# Two Helices on a Toxin: A Study in Binder Design

The target is a RelE/ParE-family toxin from Streptococcus, the toxin half of a type II toxin-antitoxin system. The binder is a 73-residue minibinder. Every structure and every outcome described here is computed; nothing has been measured in a laboratory.

Target sequence: MDRYKVELAPEVFEQIQSIKNYITVVLQSLVNADRTVERIFDDLERLELFPERGFDADEKVGVQLSKHVKSRGISISKGSYLAFYTIKEDEKLVYVTHLVSSKSDYASLFKL

Starting binder: MTKEEKKKLDEKLLRRILFILGKSSNMTEEDIEEFIRSGKDPEELENYVKSEPVFEFVKQELEEFYERKKKLQ

In silico complex, binder last:
Amino acid sequence: MDRYKVELAPEVFEQIQSIKNYITVVLQSLVNADRTVERIFDDLERLELFPERGFDADEKVGVQLSKHVKSRGISISKGSYLAFYTIKEDEKLVYVTHLVSSKSDYASLFKL
Amino acid sequence: MTKEEKKKLDEKLLRRILFILGKSSNMTEEDIEEFIRSGKDPEELENYVKSEPVFEFVKQELEEFYERKKKLQ
């Protein structure tokens, strides 16, 4: 069983920071912010194994999210977020490109 | 939170910092551990992490890790 290397796009770090800040400042809970960030990273790390298990993200969103490659997705942090990613099988690389709230109208961000 | 819960959270935070720096820099795990053990200023991570959003995130995580270690002493 091969393990994949998981890398995160800079935009994903920006999104995780925004989530952490929102829970810390708006919801006033450092404990929940810490736990949420921990869950996000733990769930993303699990993509090291069986990343093909993810759903068809391009179909779910209605557009091709990444140029030239199919995107997959998983639900993370107890269903609060969706992570979209690509797989480069020849490099055994999972590249996480987006992190969005599962409750947002995220599809509208990508439609033309 | 109990002392044991805080310790487990700190271990998770450290592991997360190691994960991020291992993927976002040329630092080996040994380099990262020495950086942390010597108590270097997290701002110095700019020398190793080229992406500004990644640098800012991991800098804040390491600052938090140092602060928690001080409170446990």
């Amino acid at each position: 069983m091969d393990r994949y290397k998981v890398e995160l796009a800079p935009e994903v770090f920006e999104q995780i920071q925004s989530i952490k800040n929102y829970i810390t400042v708006v919801l006033q809970s450092l404990v929940n912010a810490d736990r949420t960030v921990e869950r996000i990273f733990d769930d993303l790390e699990r993509l090291e194994l069986f990343p093909e298990r993810g759903f068809d993200a391009d179909e779910k969103v209605g557009v091709q999210l990444s140029k030239h490659v199919k995107s997959r997705g998983i639900s993370i942090s107890k269903g609060s977020y969706l992570a979209f990613y690509t797989i480069k099988e020849d490099e055994k690389l999972v590249y996480v490109t987006h992190l969005v709230s599962s409750k947002s109208d995220y599809a509208s961000l990508f439609k033309l | 939170m109990t002392k044991e819960e805080k310790k487990k959270l700190d271990e998770k935070l450290l592991r997360r910092i190691l994960f991020i720096l291992g993927k976002s820099s040329n630092m080996t795990e040994e380099d990262i551990e020495e950086f942390i053990r010597s108590g270097k200023d997290p701002e110095e991570l700019e020398n190793y992490v080229k992406s500004e959003p990644v640098f800012e995130f991991v800098k804040q995580e390491l600052e938090e890790f140092y602060e928690r270690k001080k409170k446990l002493q």

The starting design lays two of its helices, the first and the fourth, against the target. In helix 1, the binder's Ile20 sits against the target's Phe13 and Phe41, Phe19 against Phe41 and Glu45, and Arg16 against Val37 and Phe41. Lys12 pairs its charge with the target's Asp42. In helix 4, Phe57 nestles among the target's Phe13, Ile16, Gln17 and Phe41, with Pro53 and Val54 close by. Glu61 and Glu64 form salt bridges with the target's Lys20, and Arg68 forms one with Asp34. The interface is thus a greasy center with charged pairs around it.

Each trial below changes the best design so far, called the baseline.

## Trial 1: Phe19→Ile

Phe19, in helix 1, rests its ring on the target's Phe41 and Glu45. The substitution swaps that ring for a smaller, branched aliphatic chain. Does Phe19→Ile make this a better binder?

No, it is predicted to be a worse one, and the baseline stays as it was. The model finds no reliable placement for the variant, so there are no new contacts to read. A likely reason is that isoleucine is too small to cover what the aromatic ring covered.

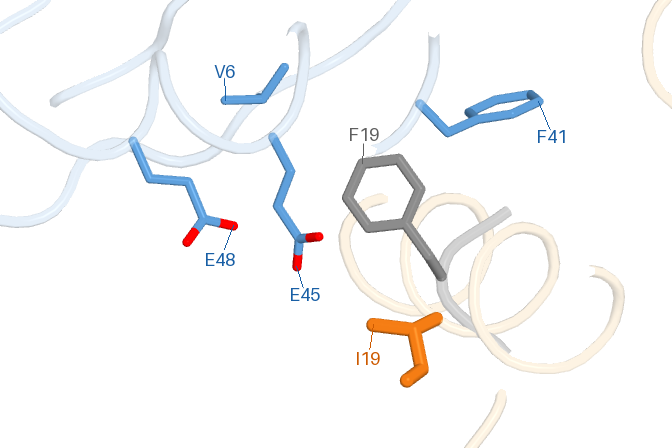
Phe19→Ile in close-up, with the old side chain gray, the new one orange and the target's Val6, Phe41, Glu45 and Glu48 blue. In every panel, a dashed line is a polar contact in that particular model; the text follows the consensus of the predictions, so the two can differ.

## Trial 2: Lys12→Tyr

Lys12, earlier in helix 1, lies along the target's Glu38 and forms a salt bridge with Asp42. Tyrosine brings a ring and a hydroxyl but no positive charge. Should Lys12→Tyr be avoided?

Yes, predicted binding drops sharply, and the baseline is kept. Again the model gives no trustworthy pose. The probable cause is the loss of a positive charge facing two acidic target residues.

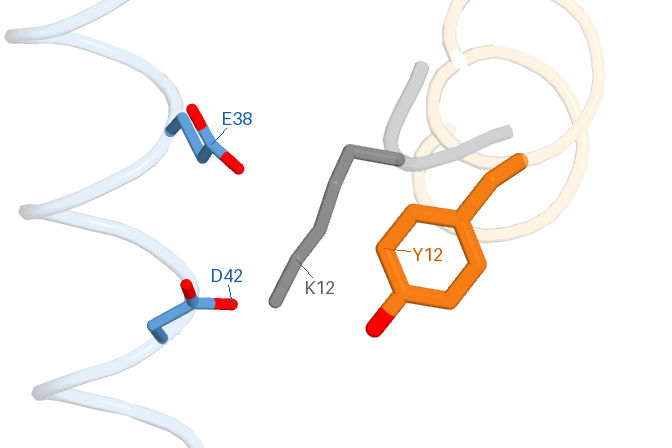
Lys12→Tyr, with the variant laid onto the earlier design's pose, near the target's Glu38 and Asp42.

## Trial 3: Lys23→Arg

Lys23, near the end of helix 1, makes only slight contact with the target's Lys5 and Val6. Arginine keeps the positive charge on a larger head group. Does the Lys23→Arg variant show enhanced affinity over the baseline?

Yes, its predicted affinity is enhanced, and Arg23 is carried forward. The new side chain lies against the target's Lys5. Two positive charges do not attract, so the gain more likely comes from arginine's greater size and contact surface.

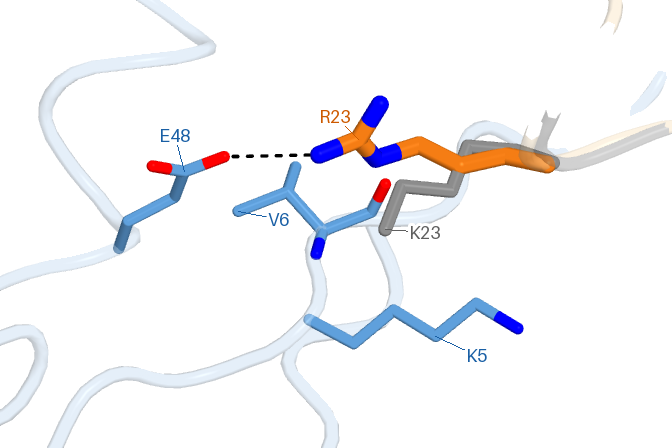
Lys23→Arg in close-up, with the target's Lys5, Val6 and Glu48.

## Trial 4: Lys12→Trp

In the new baseline, Lys12 forms salt bridges with both Glu38 and Asp42 of the target. This substitution puts a large, neutral aromatic there. Does Lys12→Trp make this a better binder?

No, a worse one, by the model's prediction, and Lys12 stays. Trp12 lies against the target's Arg35 and Glu38, while the binder's Arg15 and Arg16 now form salt bridges with Glu38. Those apparently don't make up for the lost lysine charge, which agrees with the tyrosine result.

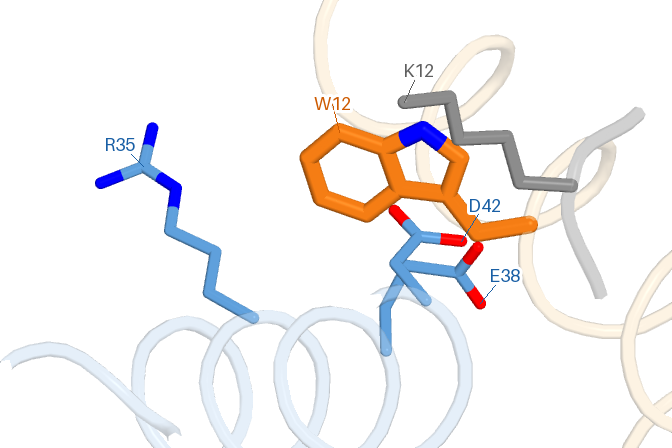
Lys12→Trp in close-up, with the target's Arg35, Glu38 and Asp42.

## Trial 5: Leu9→Met

Leu9, in the first half of helix 1, only grazes the target's Glu38. Methionine is also hydrophobic, but longer and more flexible. Should Leu9→Met be avoided?

Not necessarily; the prediction is neutral, and the baseline keeps Leu9. Met9 settles against the target's Asp34, but Lys12 loses its salt bridge with Asp42 and Arg23 its contact with Lys5. The gain and the losses may roughly cancel.

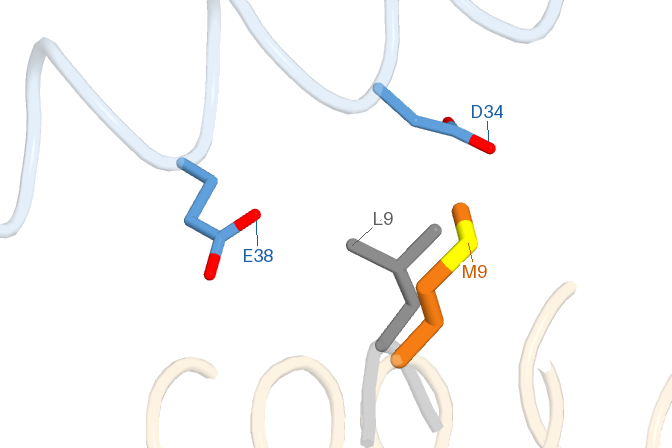
Leu9→Met in close-up, with the target's Asp34 and Glu38.

## Trial 6: Ile20→Leu

Ile20, in helix 1, sits against the target's Phe13 and Phe41. Leucine has the same number of atoms, branched at a different point. Does the Ile20→Leu variant show enhanced affinity over the baseline?

No, its predicted affinity is greatly diminished, and Ile20 stays. No dependable pose emerges. Since size and polarity hardly change, side-chain shape is the likeliest culprit.

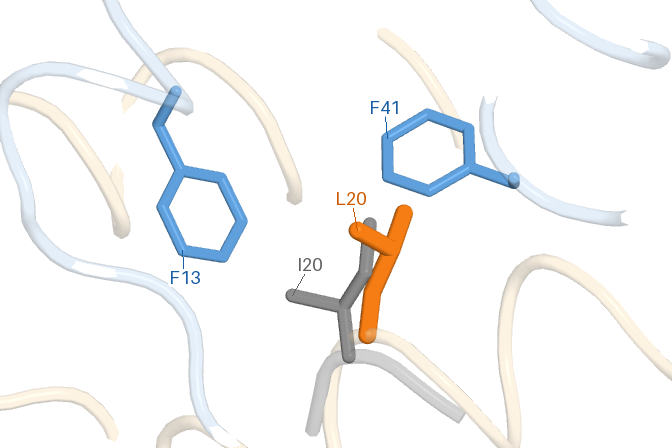
Ile20→Leu in close-up, with the target's Phe13 and Phe41.

## Trial 7: Phe19→Trp

Position 19 returns, with Phe19 still touching the target's Phe41 and Glu45. Tryptophan is larger and adds a ring nitrogen that can hydrogen-bond. Does Phe19→Trp make this a better binder?

Yes, it is predicted to, and Trp19 joins the baseline. It keeps the old contacts, reaches the target's Val6 and Leu8, and hydrogen-bonds to Glu48. The wider aromatic surface probably outweighs two losses: Lys12's salt bridge with Asp42 and Arg23's contact with Lys5.

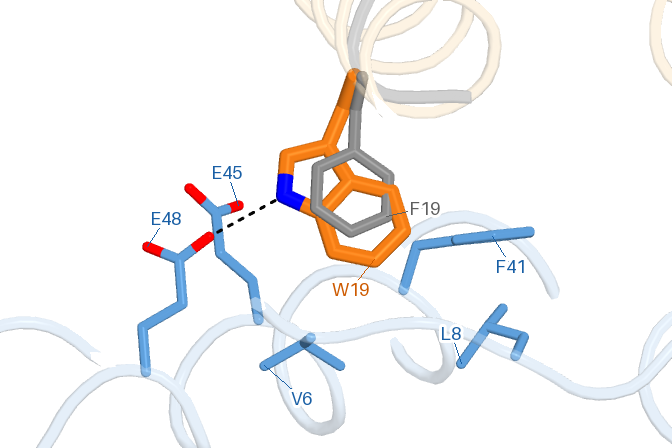
Phe19→Trp in close-up, with the target's Val6, Leu8, Phe41, Glu45 and Glu48.

## Trial 8: Leu9→Lys + Arg16→Gln

Two helix 1 residues change together. Leu9 barely meets the target's Asp34; Arg16 forms a salt bridge with Asp34 and lies on Val37 and Phe41. Should Leu9→Lys + Arg16→Gln be avoided?

Yes, predicted binding drops, and neither substitution is kept. Lys9 gains a salt bridge with the target's Asp34 and Lys12 regains one with Asp42. Gln16 touches only Phe41, however, and the binder's Arg68 loses its salt bridge with Asp34. Lost arginine contacts may matter, but the pair cannot be separated.

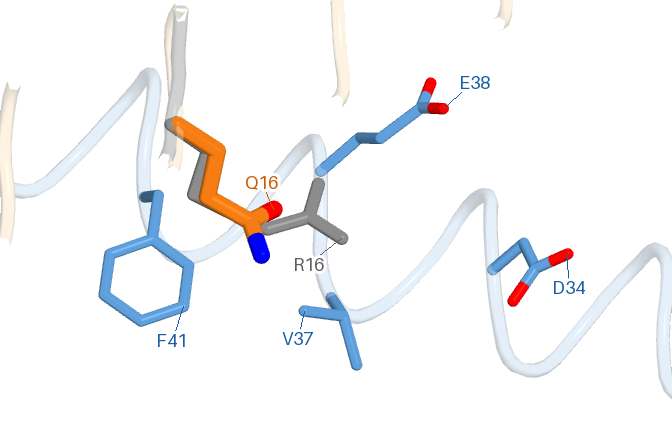
Arg16→Gln in close-up, with the target's Asp34, Val37, Glu38 and Phe41.

## Trial 9: Arg15→Tyr

Arg15, in helix 1, forms a salt bridge with the target's Glu45. Tyrosine trades the charge for a ring with a hydroxyl. Does the Arg15→Tyr variant show enhanced affinity over the baseline?

No, its predicted affinity is comparable, and Arg15 remains. Tyr15 lies against the target's Glu45 and hydrogen-bonds to it, while Glu64 loses its salt bridge with Lys20. One polar contact with Glu45 seems to stand in for another.

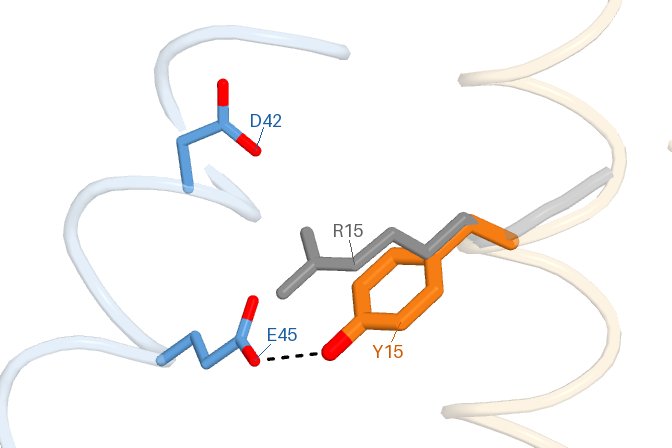
Arg15→Tyr in close-up, with the target's Asp42 and Glu45.

## Trial 10: Arg16→Glu + Arg23→His

Arg16 still pairs with the target's Asp34 and covers Val37 and Phe41. Arg23 now hydrogen-bonds to the backbone of the target's Val6 and forms a salt bridge with Glu48. Does Arg16→Glu + Arg23→His make this a better binder?

No, a far worse one is predicted, and the baseline keeps both arginines. The model offers no credible pose. Together the changes weaken the positive charge facing acidic target residues, a plausible cause, though the share of each is unknown.

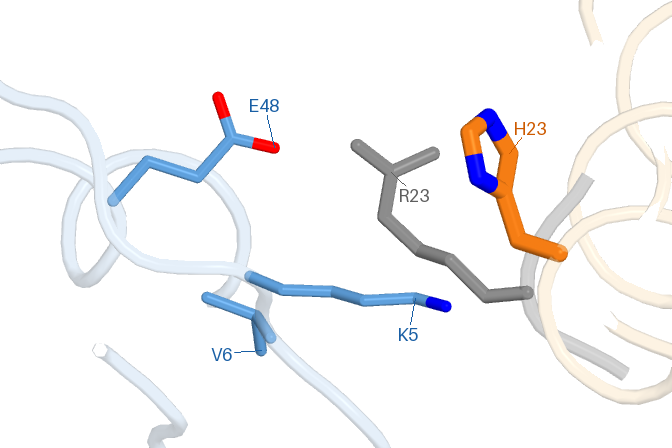
Arg23→His, with the variant laid onto the earlier design's pose, near the target's Lys5, Val6 and Glu48.

## Trial 11: Ile20→Phe

Ile20 holds its place against the target's Phe13 and Phe41. Phenylalanine is bulkier and aromatic. Should Ile20→Phe be avoided?

Yes, predicted binding drops, and Ile20 stays. Phe20 actually touches more of the target: Val6, Leu8, Phe13, Phe41 and Glu45. But the binder sits differently, perhaps because the larger ring doesn't fit the original arrangement. The contact list alone does not explain the loss.

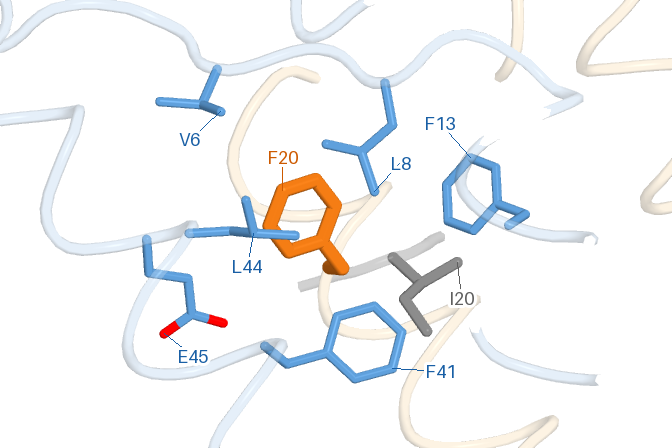
Ile20→Phe in close-up, with the target's Val6, Leu8, Phe13, Phe41, Leu44 and Glu45.

## Trial 12: Phe57→Trp

Phe57, in helix 4, lies among the target's Phe13, Ile16, Gln17 and Phe41. Tryptophan stays aromatic but takes more room. Does the Phe57→Trp variant show enhanced affinity over the baseline?

No, predicted affinity is greatly diminished, and Phe57 is retained. No reliable pose results. The extra bulk is the likeliest problem, since the aromatic character is unchanged.

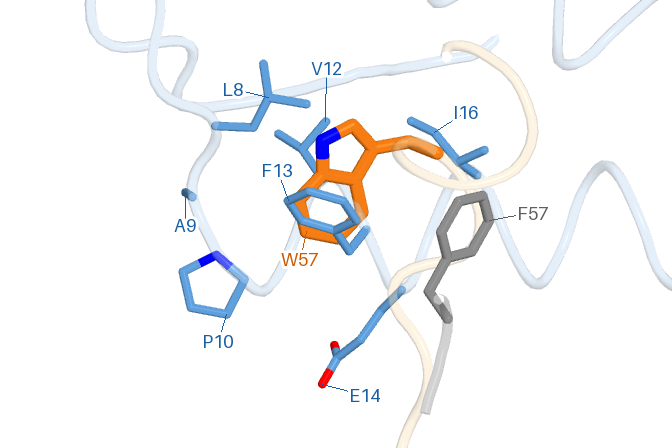
Phe57→Trp, with the variant laid onto the earlier design's pose, near the target's Leu8, Ala9, Pro10, Val12, Phe13, Glu14 and Ile16.

## Trial 13: Gln60→Asn

Gln60, in helix 4, hydrogen-bonds to the target's Gln17. Asparagine carries the same amide on a shorter chain. Does Gln60→Asn make this a better binder?

No, it is predicted to be no different, and Gln60 stays. Asn60 hardly reaches the target's Gln17, probably because it is shorter, and Arg16 comes near the like-charged Lys20. That hydrogen bond seems to contribute little.

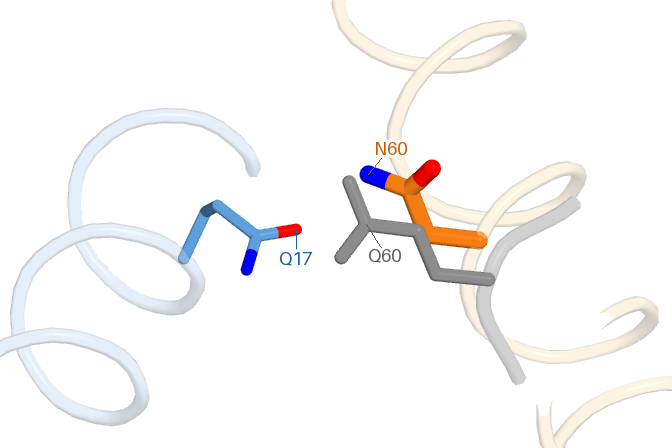
Gln60→Asn in close-up, with the target's Gln17.

## Trial 14: Arg15→Asn

Arg15 again has its salt bridge with the target's Glu45. Asparagine is short and uncharged. Should Arg15→Asn be avoided?

Not necessarily; the model calls it neutral, and the baseline is unchanged. Asn15 makes no lasting contact with the target. As with tyrosine, the prediction suggests that this salt bridge is dispensable.

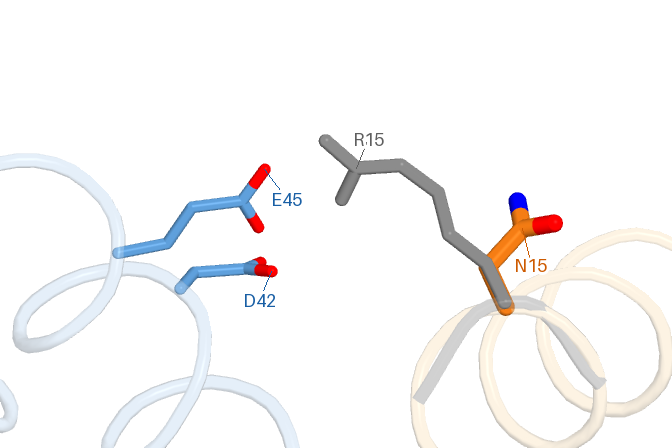
Arg15→Asn in close-up, with the target's Asp42 and Glu45.

## Trial 15: Glu61→Arg

Glu61, in helix 4, forms a salt bridge with the target's Lys20. Arginine reverses the charge. Does the Glu61→Arg variant show enhanced affinity over the baseline?

No, predicted affinity falls steeply, and Glu61 stays. Arg61 finds a salt bridge with the target's Asp34 but also sits near Lys20, where like charges repel. Arg16 gains salt bridges with Asp42 and Glu45 yet leaves Val37, and Trp19 leaves Leu8. The repulsion is a reasonable explanation.

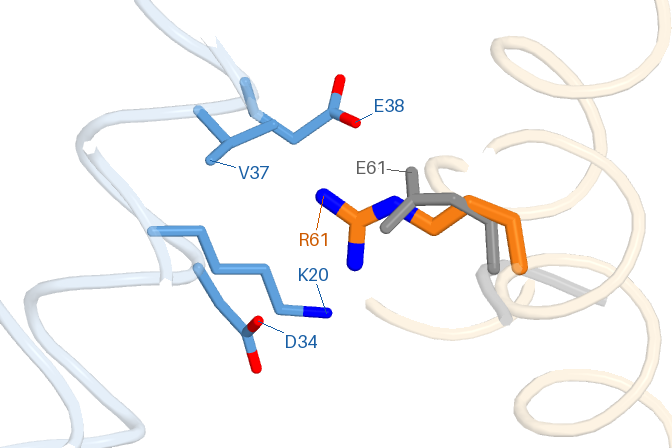
Glu61→Arg in close-up, with the target's Lys20, Asp34, Val37 and Glu38.

## Trial 16: Leu9→Met + Ser24→Asn

Leu9 barely meets the target's Asp34, and Ser24, at the end of helix 1, barely meets Phe13. Does Leu9→Met + Ser24→Asn make this a better binder?

Yes, a better one is predicted, and both substitutions are carried forward. Met9 lies against the target's Asp34, Asn24 touches Phe13 as lightly as serine did, and Trp19 loses its hydrogen bond to Glu48. Methionine's longer reach may help, but it was neutral alone in an earlier baseline, so the credit cannot be divided.

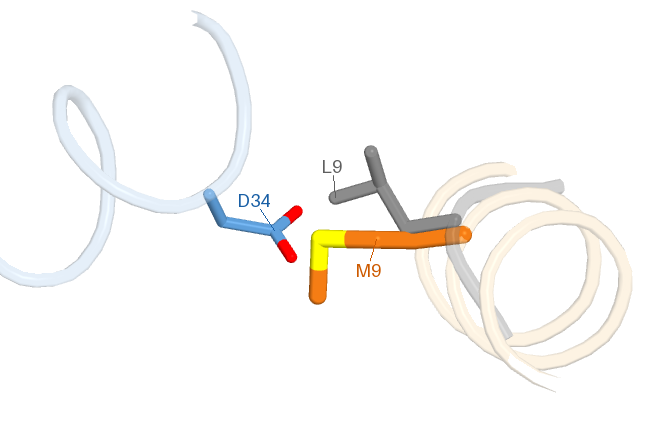
Leu9→Met in close-up, with the target's Asp34.

## Trial 17: Ser25→Gly

Ser25, in the loop after helix 1, has no steady contact with the target. Glycine removes its side chain. Should Ser25→Gly be avoided?

Yes, predicted binding falls sharply, and Ser25 stays. Gly25 touches nothing either. Trp19 regains its hydrogen bond to Glu48 and Asn24 rests on Phe13, while Arg23 loses its hydrogen bond to the backbone of Val6. These contacts don't account for so large a drop; glycine's added flexibility in the loop might.

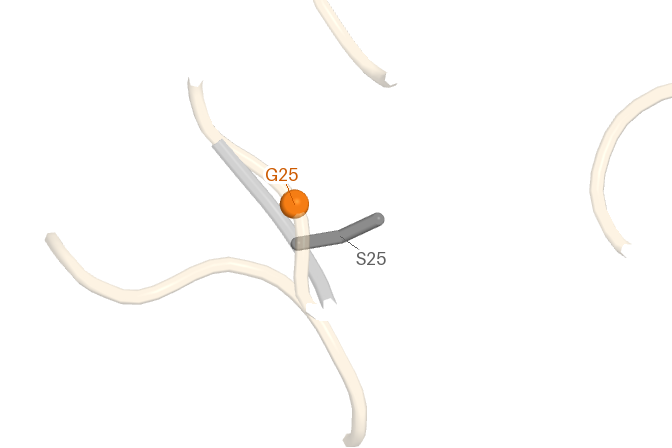
Ser25→Gly in close-up, where no target residue is close enough to be drawn.

## The best design

The overall best is the baseline with Met9, Trp19, Arg23 and Asn24, predicted to bind far better than the start.

Final binder: MTKEEKKKMDEKLLRRILWILGRNSNMTEEDIEEFIRSGKDPEELENYVKSEPVFEFVKQELEEFYERKKKLQ

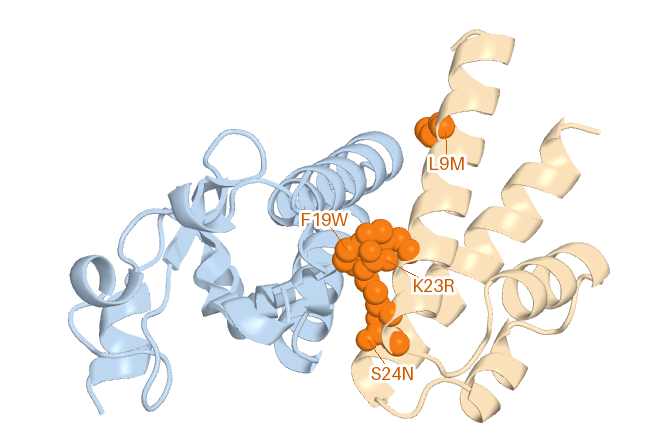
The whole final complex, with the target pale blue, the binder pale orange and the side chains that differ from the start shown as orange spheres.

## What this target wants from a binder

The predictions favor a well-fitted hydrophobic center. Position 19 wants a large aromatic: tryptophan over phenylalanine, and phenylalanine over isoleucine. Position 20 wants isoleucine, as both leucine and phenylalanine lose. Position 57 wants phenylalanine, not the bulkier tryptophan. More contact is no guarantee of a better fit.

Around that center, charge should complement the target. Position 12 favors lysine facing Glu38 and Asp42, and position 61 favors glutamate facing Lys20. Arginine beats lysine at position 23. Arginine also looks valuable at position 16, but its replacements were only tried alongside other changes. Positions 15 and 60 appear tolerant.

Methionine at position 9 and asparagine at position 24 are favored as a pair, with their separate shares unresolved. Avoid neutral aromatics at position 12, reversed charge at position 61, and glycine at position 25, where a residue can matter without touching the target.